# Reading a nanobody interface with RidA, mutation by mutation

Our target is the enamine deaminase RidA from Pseudomonadota.

Target sequence: MKKPIIPEEFKHYFDDWHFSPAIESDGTVYLSGVTAARKDKQISTNPEEQFHDAFYKLGVYLNAAGLTYDDILEMTTFHIDLKKHIDVFSKVKDEYVKKPFPAWSAIGVSEFIPLNALVEMRVVARR

Starting nanobody, numbered sequentially along the chain: QWQLVESGGGLVQAGGSLRLSCTASGFTFSESPYGWYRQTAGNEREWVAAIYPDGDTVYADSVKGRFTISRDNAKNTVYLQMNSLKPEDTAVYYCAALVLLPGPGRGGRRYWGQGTPVTVSS

This is the structural model for those sequences.
Amino acid sequence: MKKPIIPEEFKHYFDDWHFSPAIESDGTVYLSGVTAARKDKQISTNPEEQFHDAFYKLGVYLNAAGLTYDDILEMTTFHIDLKKHIDVFSKVKDEYVKKPFPAWSAIGVSEFIPLNALVEMRVVARR
Amino acid sequence: QWQLVESGGGLVQAGGSLRLSCTASGFTFSESPYGWYRQTAGNEREWVAAIYPDGDTVYADSVKGRFTISRDNAKNTVYLQMNSLKPEDTAVYYCAALVLLPGPGRGGRRYWGQGTPVTVSS
């Protein structure tokens, strides 16, 4: 039916915030939004470092399902100060996301819940 | 350092059964999901089944009800029990696992075994 995918490091999302890091149904994996937030760590204020941290966390979610960045079908990315940061974000994204490229929308927003977050990534992947 | 070794493939008549094994070394086996994939000549590898660390399983539609994935953490081994085999199941079968490496641009890599060929004759 639906399977919650809960990497051990992020179990508090399920237990305390009542959402799953990801859900699998019939070979499709739907990820909750990924920021660079980690338990008991400040998000880096350096945009390039933060974007690498966010992609690493995305990898942790995907790997818990036995998937990797190559299995991504669709990305929606939400950005603080989109036009200021998009070139650096795109450079970092190219290090993880390779051909054939997923569908991608990048959208500017006013704020995120985690302090200092500049990006949140919403991903759908398939086996 | 990381290694996956598949075995159990062979020639079988339609309607028959085979059990594939995949032994892992160098991985943290009990904490990792594993998968089986298959590949026919001229095509990309297609996913067949996956098993989570908690034992939950998921299957491709084409094999549901006929194939069963399981794991034995004491032996670091993943199995694929293939029943009611059809000629369409003829392929090289691969075991897969992921390694998540720290550092920029070094997110998870998928590791494959050598493959074990399965031929289902009509």

Every structure and every effect here comes from a computed prediction of the interface, and none is measured.

## CDR1, CDR2 and the CDR3 loop

Let's begin with a candidate that carries Pro33Leu and Asp54Trp. In the starting binder, Pro33 of CDR1 rests against the target's Ala65 and Gly66, while Asp54 of CDR2 forms a salt bridge with the target's Lys3. Basically, the pair pushes predicted binding sharply downward. The binder can no longer be placed with confidence, so we have no new contacts to read. Added bulk is a plausible cause, but either mutation could be responsible. The start remains our incumbent, the design to beat.

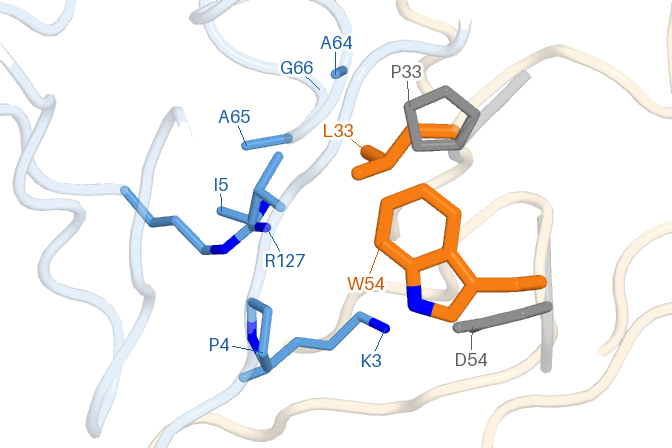
Pro33Leu and Asp54Trp are overlaid on the earlier pose near target Lys3, Ala65 and Gly66, with old side chains gray, new ones orange and target residues blue. In every panel, a dashed line is a polar contact in that particular model; a bond that most other predictions lack is treated as absent in the text.

Now take Val99Phe with Gly105Pro, both in CDR3. Val99 only grazes target Asn63, and the backbone of Gly105 hydrogen-bonds to target Tyr96. With these in the binder, we likely have a poorer binder than the incumbent. Phe99 finds no lasting partner, and Pro105 leans on Tyr96 without the hydrogen bond. Binder Pro104 also lets go of target His52. Proline restricts the backbone and has no amide hydrogen, so it may be reshaping the loop.

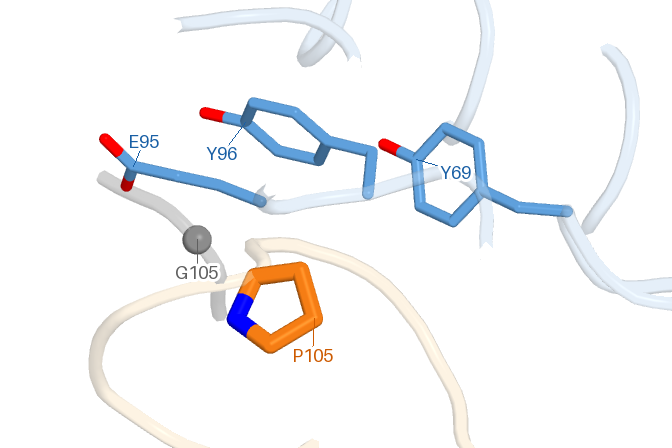
Gly105Pro appears beside target Tyr69, Glu95 and Tyr96.

What about Pro33Val with Gly107Ser? Pro33, remember, lies on target Ala65 and Gly66, while Gly107 in CDR3 just brushes target Tyr69 and Tyr96. Once these are introduced, the modelled interaction strengthens, and this candidate becomes the incumbent. Val33 keeps the same partners, and Ser107 hardly reaches the target. Elsewhere, the binder's Trp47 gains contact with target Asp26, and its Arg106 replaces Leu100 against target Tyr56. Compact valine may fit this spot better, though we can't separate the two mutations.

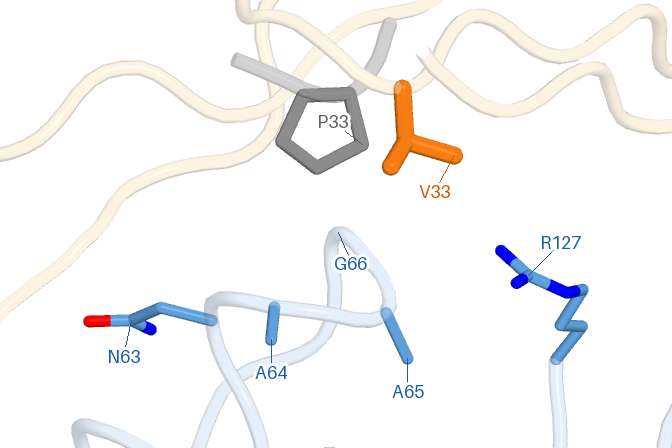
Pro33Val is shown with target Ala65, Gly66 and Arg127.

Next come Ala50Leu and Pro104Asp. Ala50 in CDR2 sits against target Arg127, and Pro104 now only skims target Tyr96. Basically, these mutations drive computed binding far downward, and we keep neither. No reliable pose emerges. Leucine may be too large for alanine's place, or aspartate may unsettle CDR3.

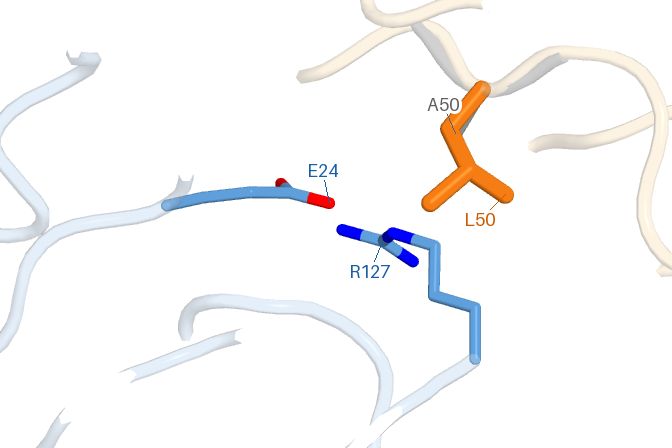
Ala50Leu is overlaid on the earlier pose beside target Glu24 and Arg127.

Staying in CDR3, consider Leu98Asp with Pro104Arg. Leu98 lies against target Asn63, Gly66 and Thr68, whereas Pro104 has just that glancing contact with Tyr96. This is likely a much poorer binder than the incumbent. Its position on the target is uncertain, so we can only reason from chemistry: burying a charge where leucine sat is costly, and losing a proline could loosen the loop.

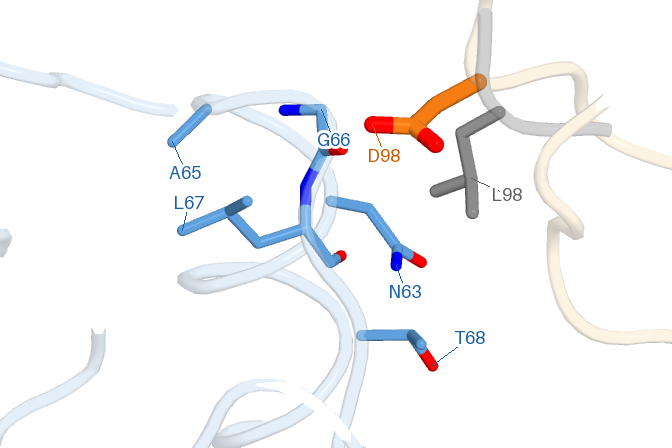
Leu98Asp is overlaid on the earlier pose near target Asn63, Gly66 and Thr68.

## Around the target's Asp26, Asp71 and Arg127

Here we have Tyr59Glu and Arg110Asn. Tyr59 in CDR2 scarcely meets target Asp26. Arg110 in CDR3 forms a salt bridge with target Asp71 and a hydrogen bond to the backbone of target Gly66. Once both mutations are in, the predicted interaction weakens greatly. Asn110 holds nothing steadily, the pose shifts, and binder Arg106 leaves target Tyr56, Gly59 and Val60. Asparagine is short and neutral, so it probably cannot do arginine's job. Glu59 also brings a negative charge near Asp26.

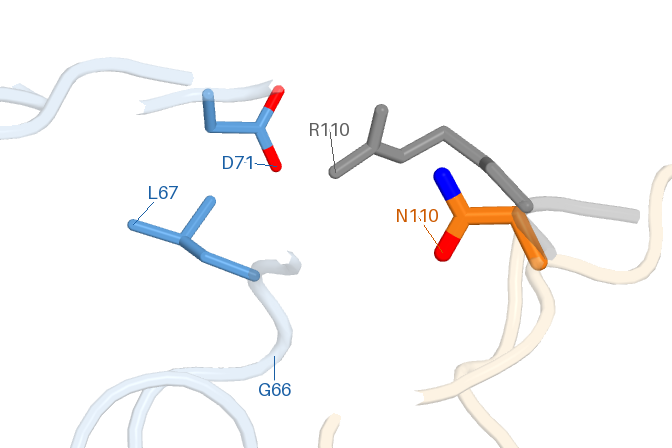
Arg110Asn is shown with target Gly66, Leu67 and Asp71.

Ala50Ile and Val58Leu both enlarge CDR2 side chains. Ala50 touches target Arg127, and Val58 touches target Glu24 and Asp26. Basically, the combination sends expected binding steeply downward, with no trustworthy pose. As with Leu50 earlier, crowding near Arg127 is a reasonable guess, although neither mutation at 50 comes alone.

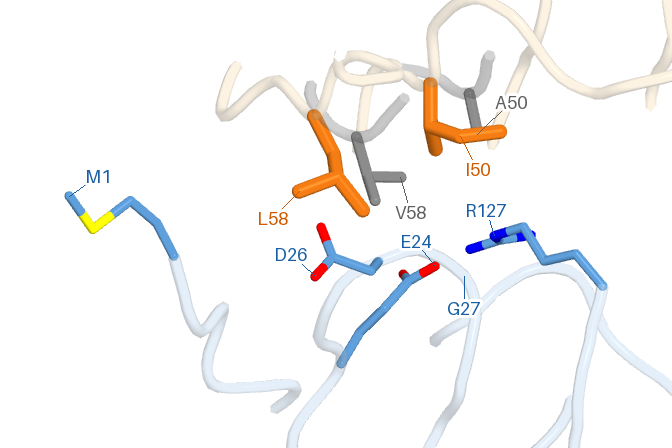
Val58Leu and Ala50Ile appear near target Glu24, Asp26 and Arg127.

## Along the target helix leading to Gly66

Now try Glu31Leu with Leu98Asn. Binder Glu31 has no stable partner, while Leu98 covers target Asn63, Gly66 and Thr68. The result is likely on par with the incumbent, which stays. Asn98 hydrogen-bonds to the backbone of target Gly66 and Leu67. Binder Leu100 settles onto target Tyr56, Gly59 and Val60 as Arg106 withdraws from the first two. Gains and losses may cancel, but notice that position 98 seems to accept a neutral polar residue.

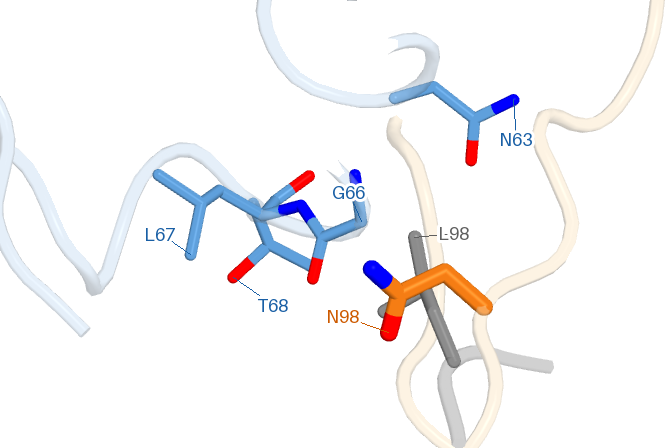
Leu98Asn is shown with target Asn63, Gly66, Leu67 and Thr68.

Suppose we add positive charges with Val33Lys and Val58Arg. Val33 sits on target Ala65 and Gly66, and Val58 on the target's acidic Glu24 and Asp26. Once they are introduced, the computed interaction weakens drastically, and no dependable pose remains. The acids look inviting, but the target's Arg127 is close to both positions, so these long side chains may meet repulsion as well as crowding.

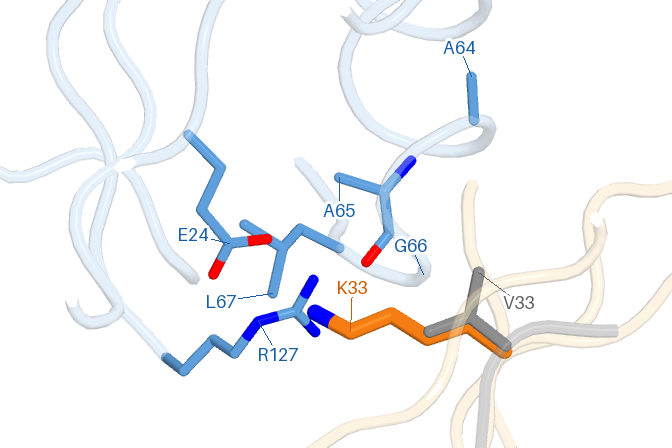
Val33Lys is overlaid on the earlier pose near target Ala65, Gly66 and Arg127.

Then there is Leu98Ser, again replacing the leucine that lies on target Asn63, Gly66 and Thr68. Basically, it pushes predicted binding upward, and we have a new incumbent. Ser98 hydrogen-bonds to Asn63, and binder Leu100 gains target Tyr56, Gly59 and Val60, while Arg106 gives up the last two. Here we can credit a single mutation. Since the Asn98 candidate shows similar Leu100 packing without a net gain, serine's smaller size or its bond to Asn63 may make the difference.

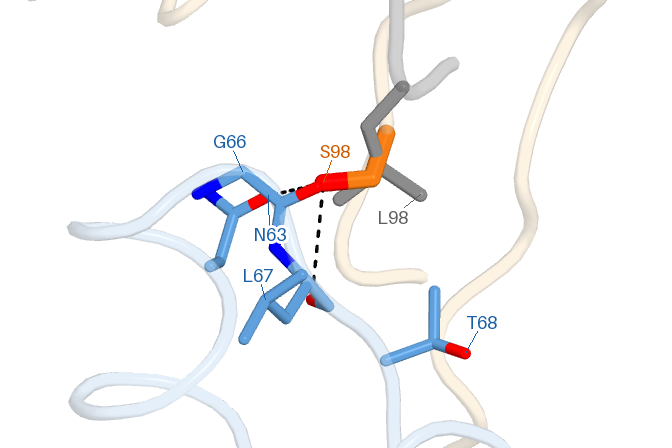
Leu98Ser appears beside target Asn63, Gly66 and Thr68.

Move along CDR3 to Val99Lys and Leu100Asp. Val99 is at the fringe of target Asn63, while Leu100 spans target Tyr56, Gly59, Val60 and Asn63. With these in place, we expect a far poorer binder than the incumbent. Lys99 stays peripheral. Asp100 keeps only Asn63, through packing and a backbone hydrogen bond, and Ser98 loses its own bond to that residue. A carboxylate is probably a poor cover for this largely nonpolar helix face.

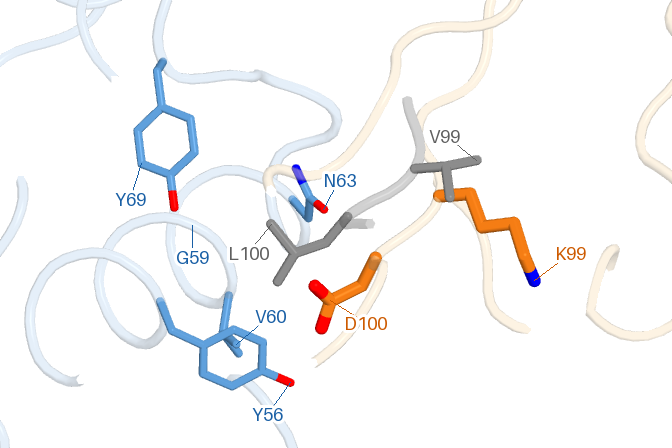
Leu100Asp and Val99Lys are shown with target Tyr56, Gly59, Val60 and Asn63.

## Around the target's Ala65 and Gly66

Our next candidate pairs Tyr52Lys with Arg110Asn. Tyr52 in CDR2 nestles among target Lys3, Ile5, Glu24 and Ala65, and hydrogen-bonds to Glu24 and Arg127. Arg110 holds target Gly66 and Asp71. Once both are replaced, the modelled interaction weakens severely, and the binder has no convincing placement. Lysine presumably cannot reproduce tyrosine's broad ring and hydroxyl, though losing Arg110 could account for much of the drop.

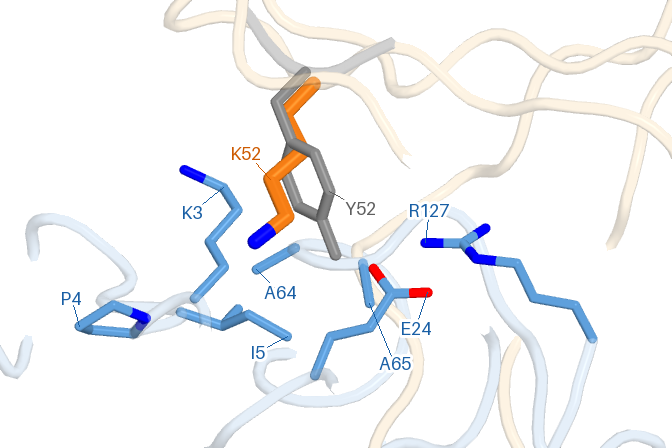
Tyr52Lys is overlaid on the earlier pose among target Lys3, Ile5, Glu24 and Arg127.

Now consider Val33Tyr and Arg106Asn. Val33 contacts target Ala65 and Gly66, while Arg106 has no persistent partner in this incumbent. Basically, they push computed binding a long way down. Yet Tyr33 keeps valine's partners and adds hydrogen bonds to target Arg127 and the Ala65 backbone, while Asn106 stays free. So look at the neighbours: binder Tyr52, Val58 and Leu100 lose packing against target Glu24, Asp26 and Tyr56, respectively. The large ring may win its contacts at their expense.

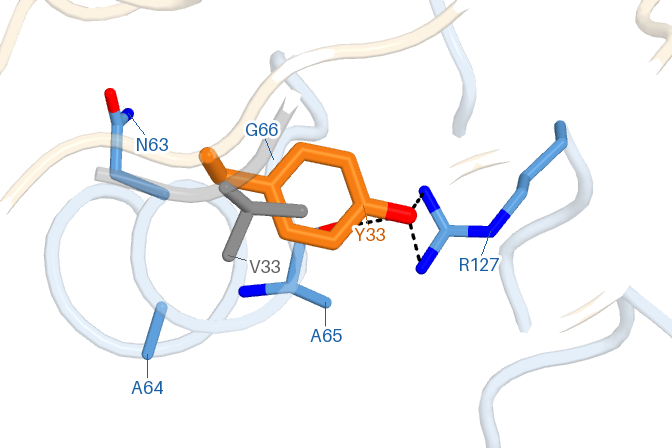
Val33Tyr appears beside target Ala65, Gly66 and Arg127.

What happens with Val33Phe and Leu100Thr? We replace the same valine, along with the leucine lying across target Tyr56, Gly59, Val60 and Asn63. This is likely a much weaker binder than the incumbent. Phe33 reaches target Arg127, but binder Ala50 loses that contact and Tyr52 loses target Ala65. Thr100 merely grazes the helix. Crowding at one position and too little reach at the other could both contribute.

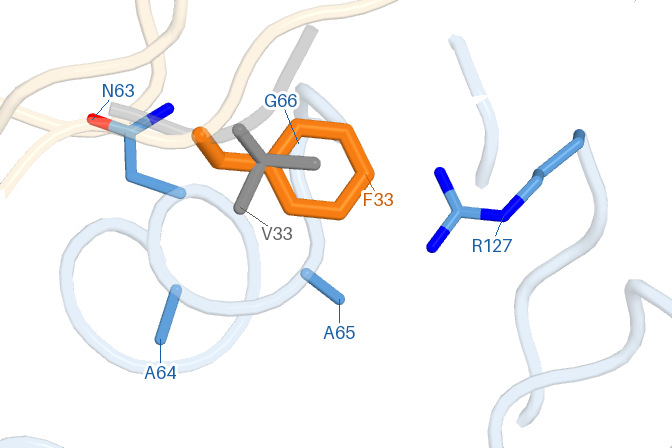
Val33Phe is shown with target Ala65, Gly66 and Arg127.

## CDR3 and the target loop at Thr68

Take Ser107Gly with Gly108Pro. Ser107 lightly touches target Tyr69 and Tyr96, and Gly108 does the same with target Thr68 and Tyr69. Once these are introduced, the predicted interaction strengthens, and this candidate takes over as incumbent. Pro108 tucks against target Gly59, Asn63, Leu67, Thr68 and Tyr69. Gly107 remains marginal, binder Gly105 regains its backbone bond to target Tyr96, and Leu100 loses target Gly59. Proline plausibly fills space that glycine leaves empty, perhaps helped by flexibility at 107.

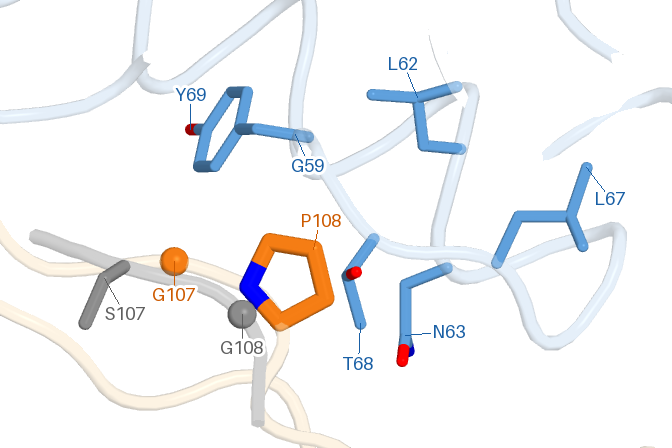
Gly108Pro and Ser107Gly appear near target Gly59, Asn63, Leu67, Thr68 and Tyr69.

Now look at Asp54Ser with Pro108Ser. Asp54 pairs with target Lys3, and Pro108 occupies the niche we just saw. Basically, these move expected binding nowhere, so the incumbent stays. Ser54 hardly reaches Lys3. Ser108 touches target Gly59 and Thr68 and hydrogen-bonds to the Leu67 backbone, while binder Leu100 recovers Gly59. That bond may offset lost packing, and binder Asp56 may be partner enough for Lys3.

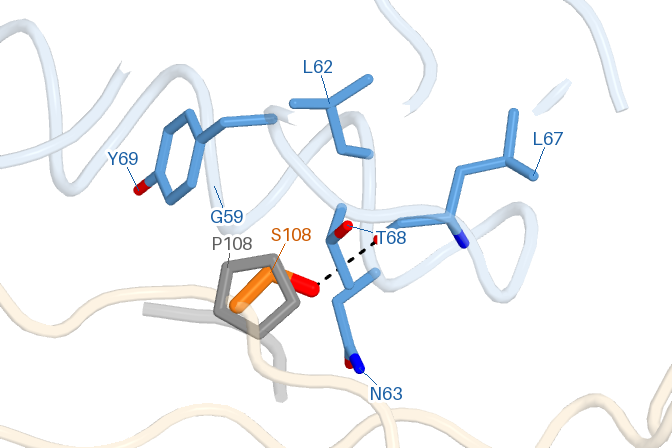
Pro108Ser is shown with target Gly59, Leu67 and Thr68.

## The interface as a whole

Our best design is the candidate that introduces Ser107Gly and Gly108Pro. With position 107 back to glycine, it differs from the start by Pro33Val, Leu98Ser and Gly108Pro. It has a confident pose and is predicted to bind far better than the start.

Its sequence: QWQLVESGGGLVQAGGSLRLSCTASGFTFSESVYGWYRQTAGNEREWVAAIYPDGDTVYADSVKGRFTISRDNAKNTVYLQMNSLKPEDTAVYYCAASVLLPGPGRGPRRYWGQGTPVTVSS

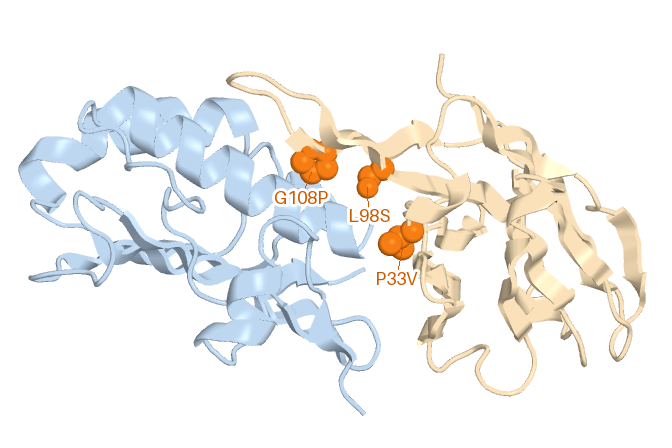
The whole final complex shows the target in pale blue, the binder in pale orange and the side chains that differ from the start as orange spheres.

So what does RidA want from a binder? Most mutations here come in pairs, so the answer is partly inference. In CDR3, the predictions favor a small, neutral hydrogen-bonding residue at 98, facing target Asn63, and a hydrophobic leucine at 100, across target Tyr56 and Val60. They favor keeping Pro104 and Gly105, placing proline or perhaps serine at 108, and retaining Arg110 to reach target Gly66 and Asp71.

Outside CDR3, they favor compact side chains at binder positions 33, 50 and 58, around a Tyr52 that bonds to target Glu24 and Arg127. The binder's Asp54 and Asp56 meet target Lys3, though Asp54 looks replaceable by serine. From the framework, Trp47 rests on target Gly27 and Arg127, and Lys64 pairs with target Asp26.

The predictions disfavor candidates with bulk at 33, 50 or 58, aspartate at 98 or 100, or the loss of Tyr52 or Arg110. Above all, they favor side chains that fit the available space over larger ones that add contacts while displacing their neighbours.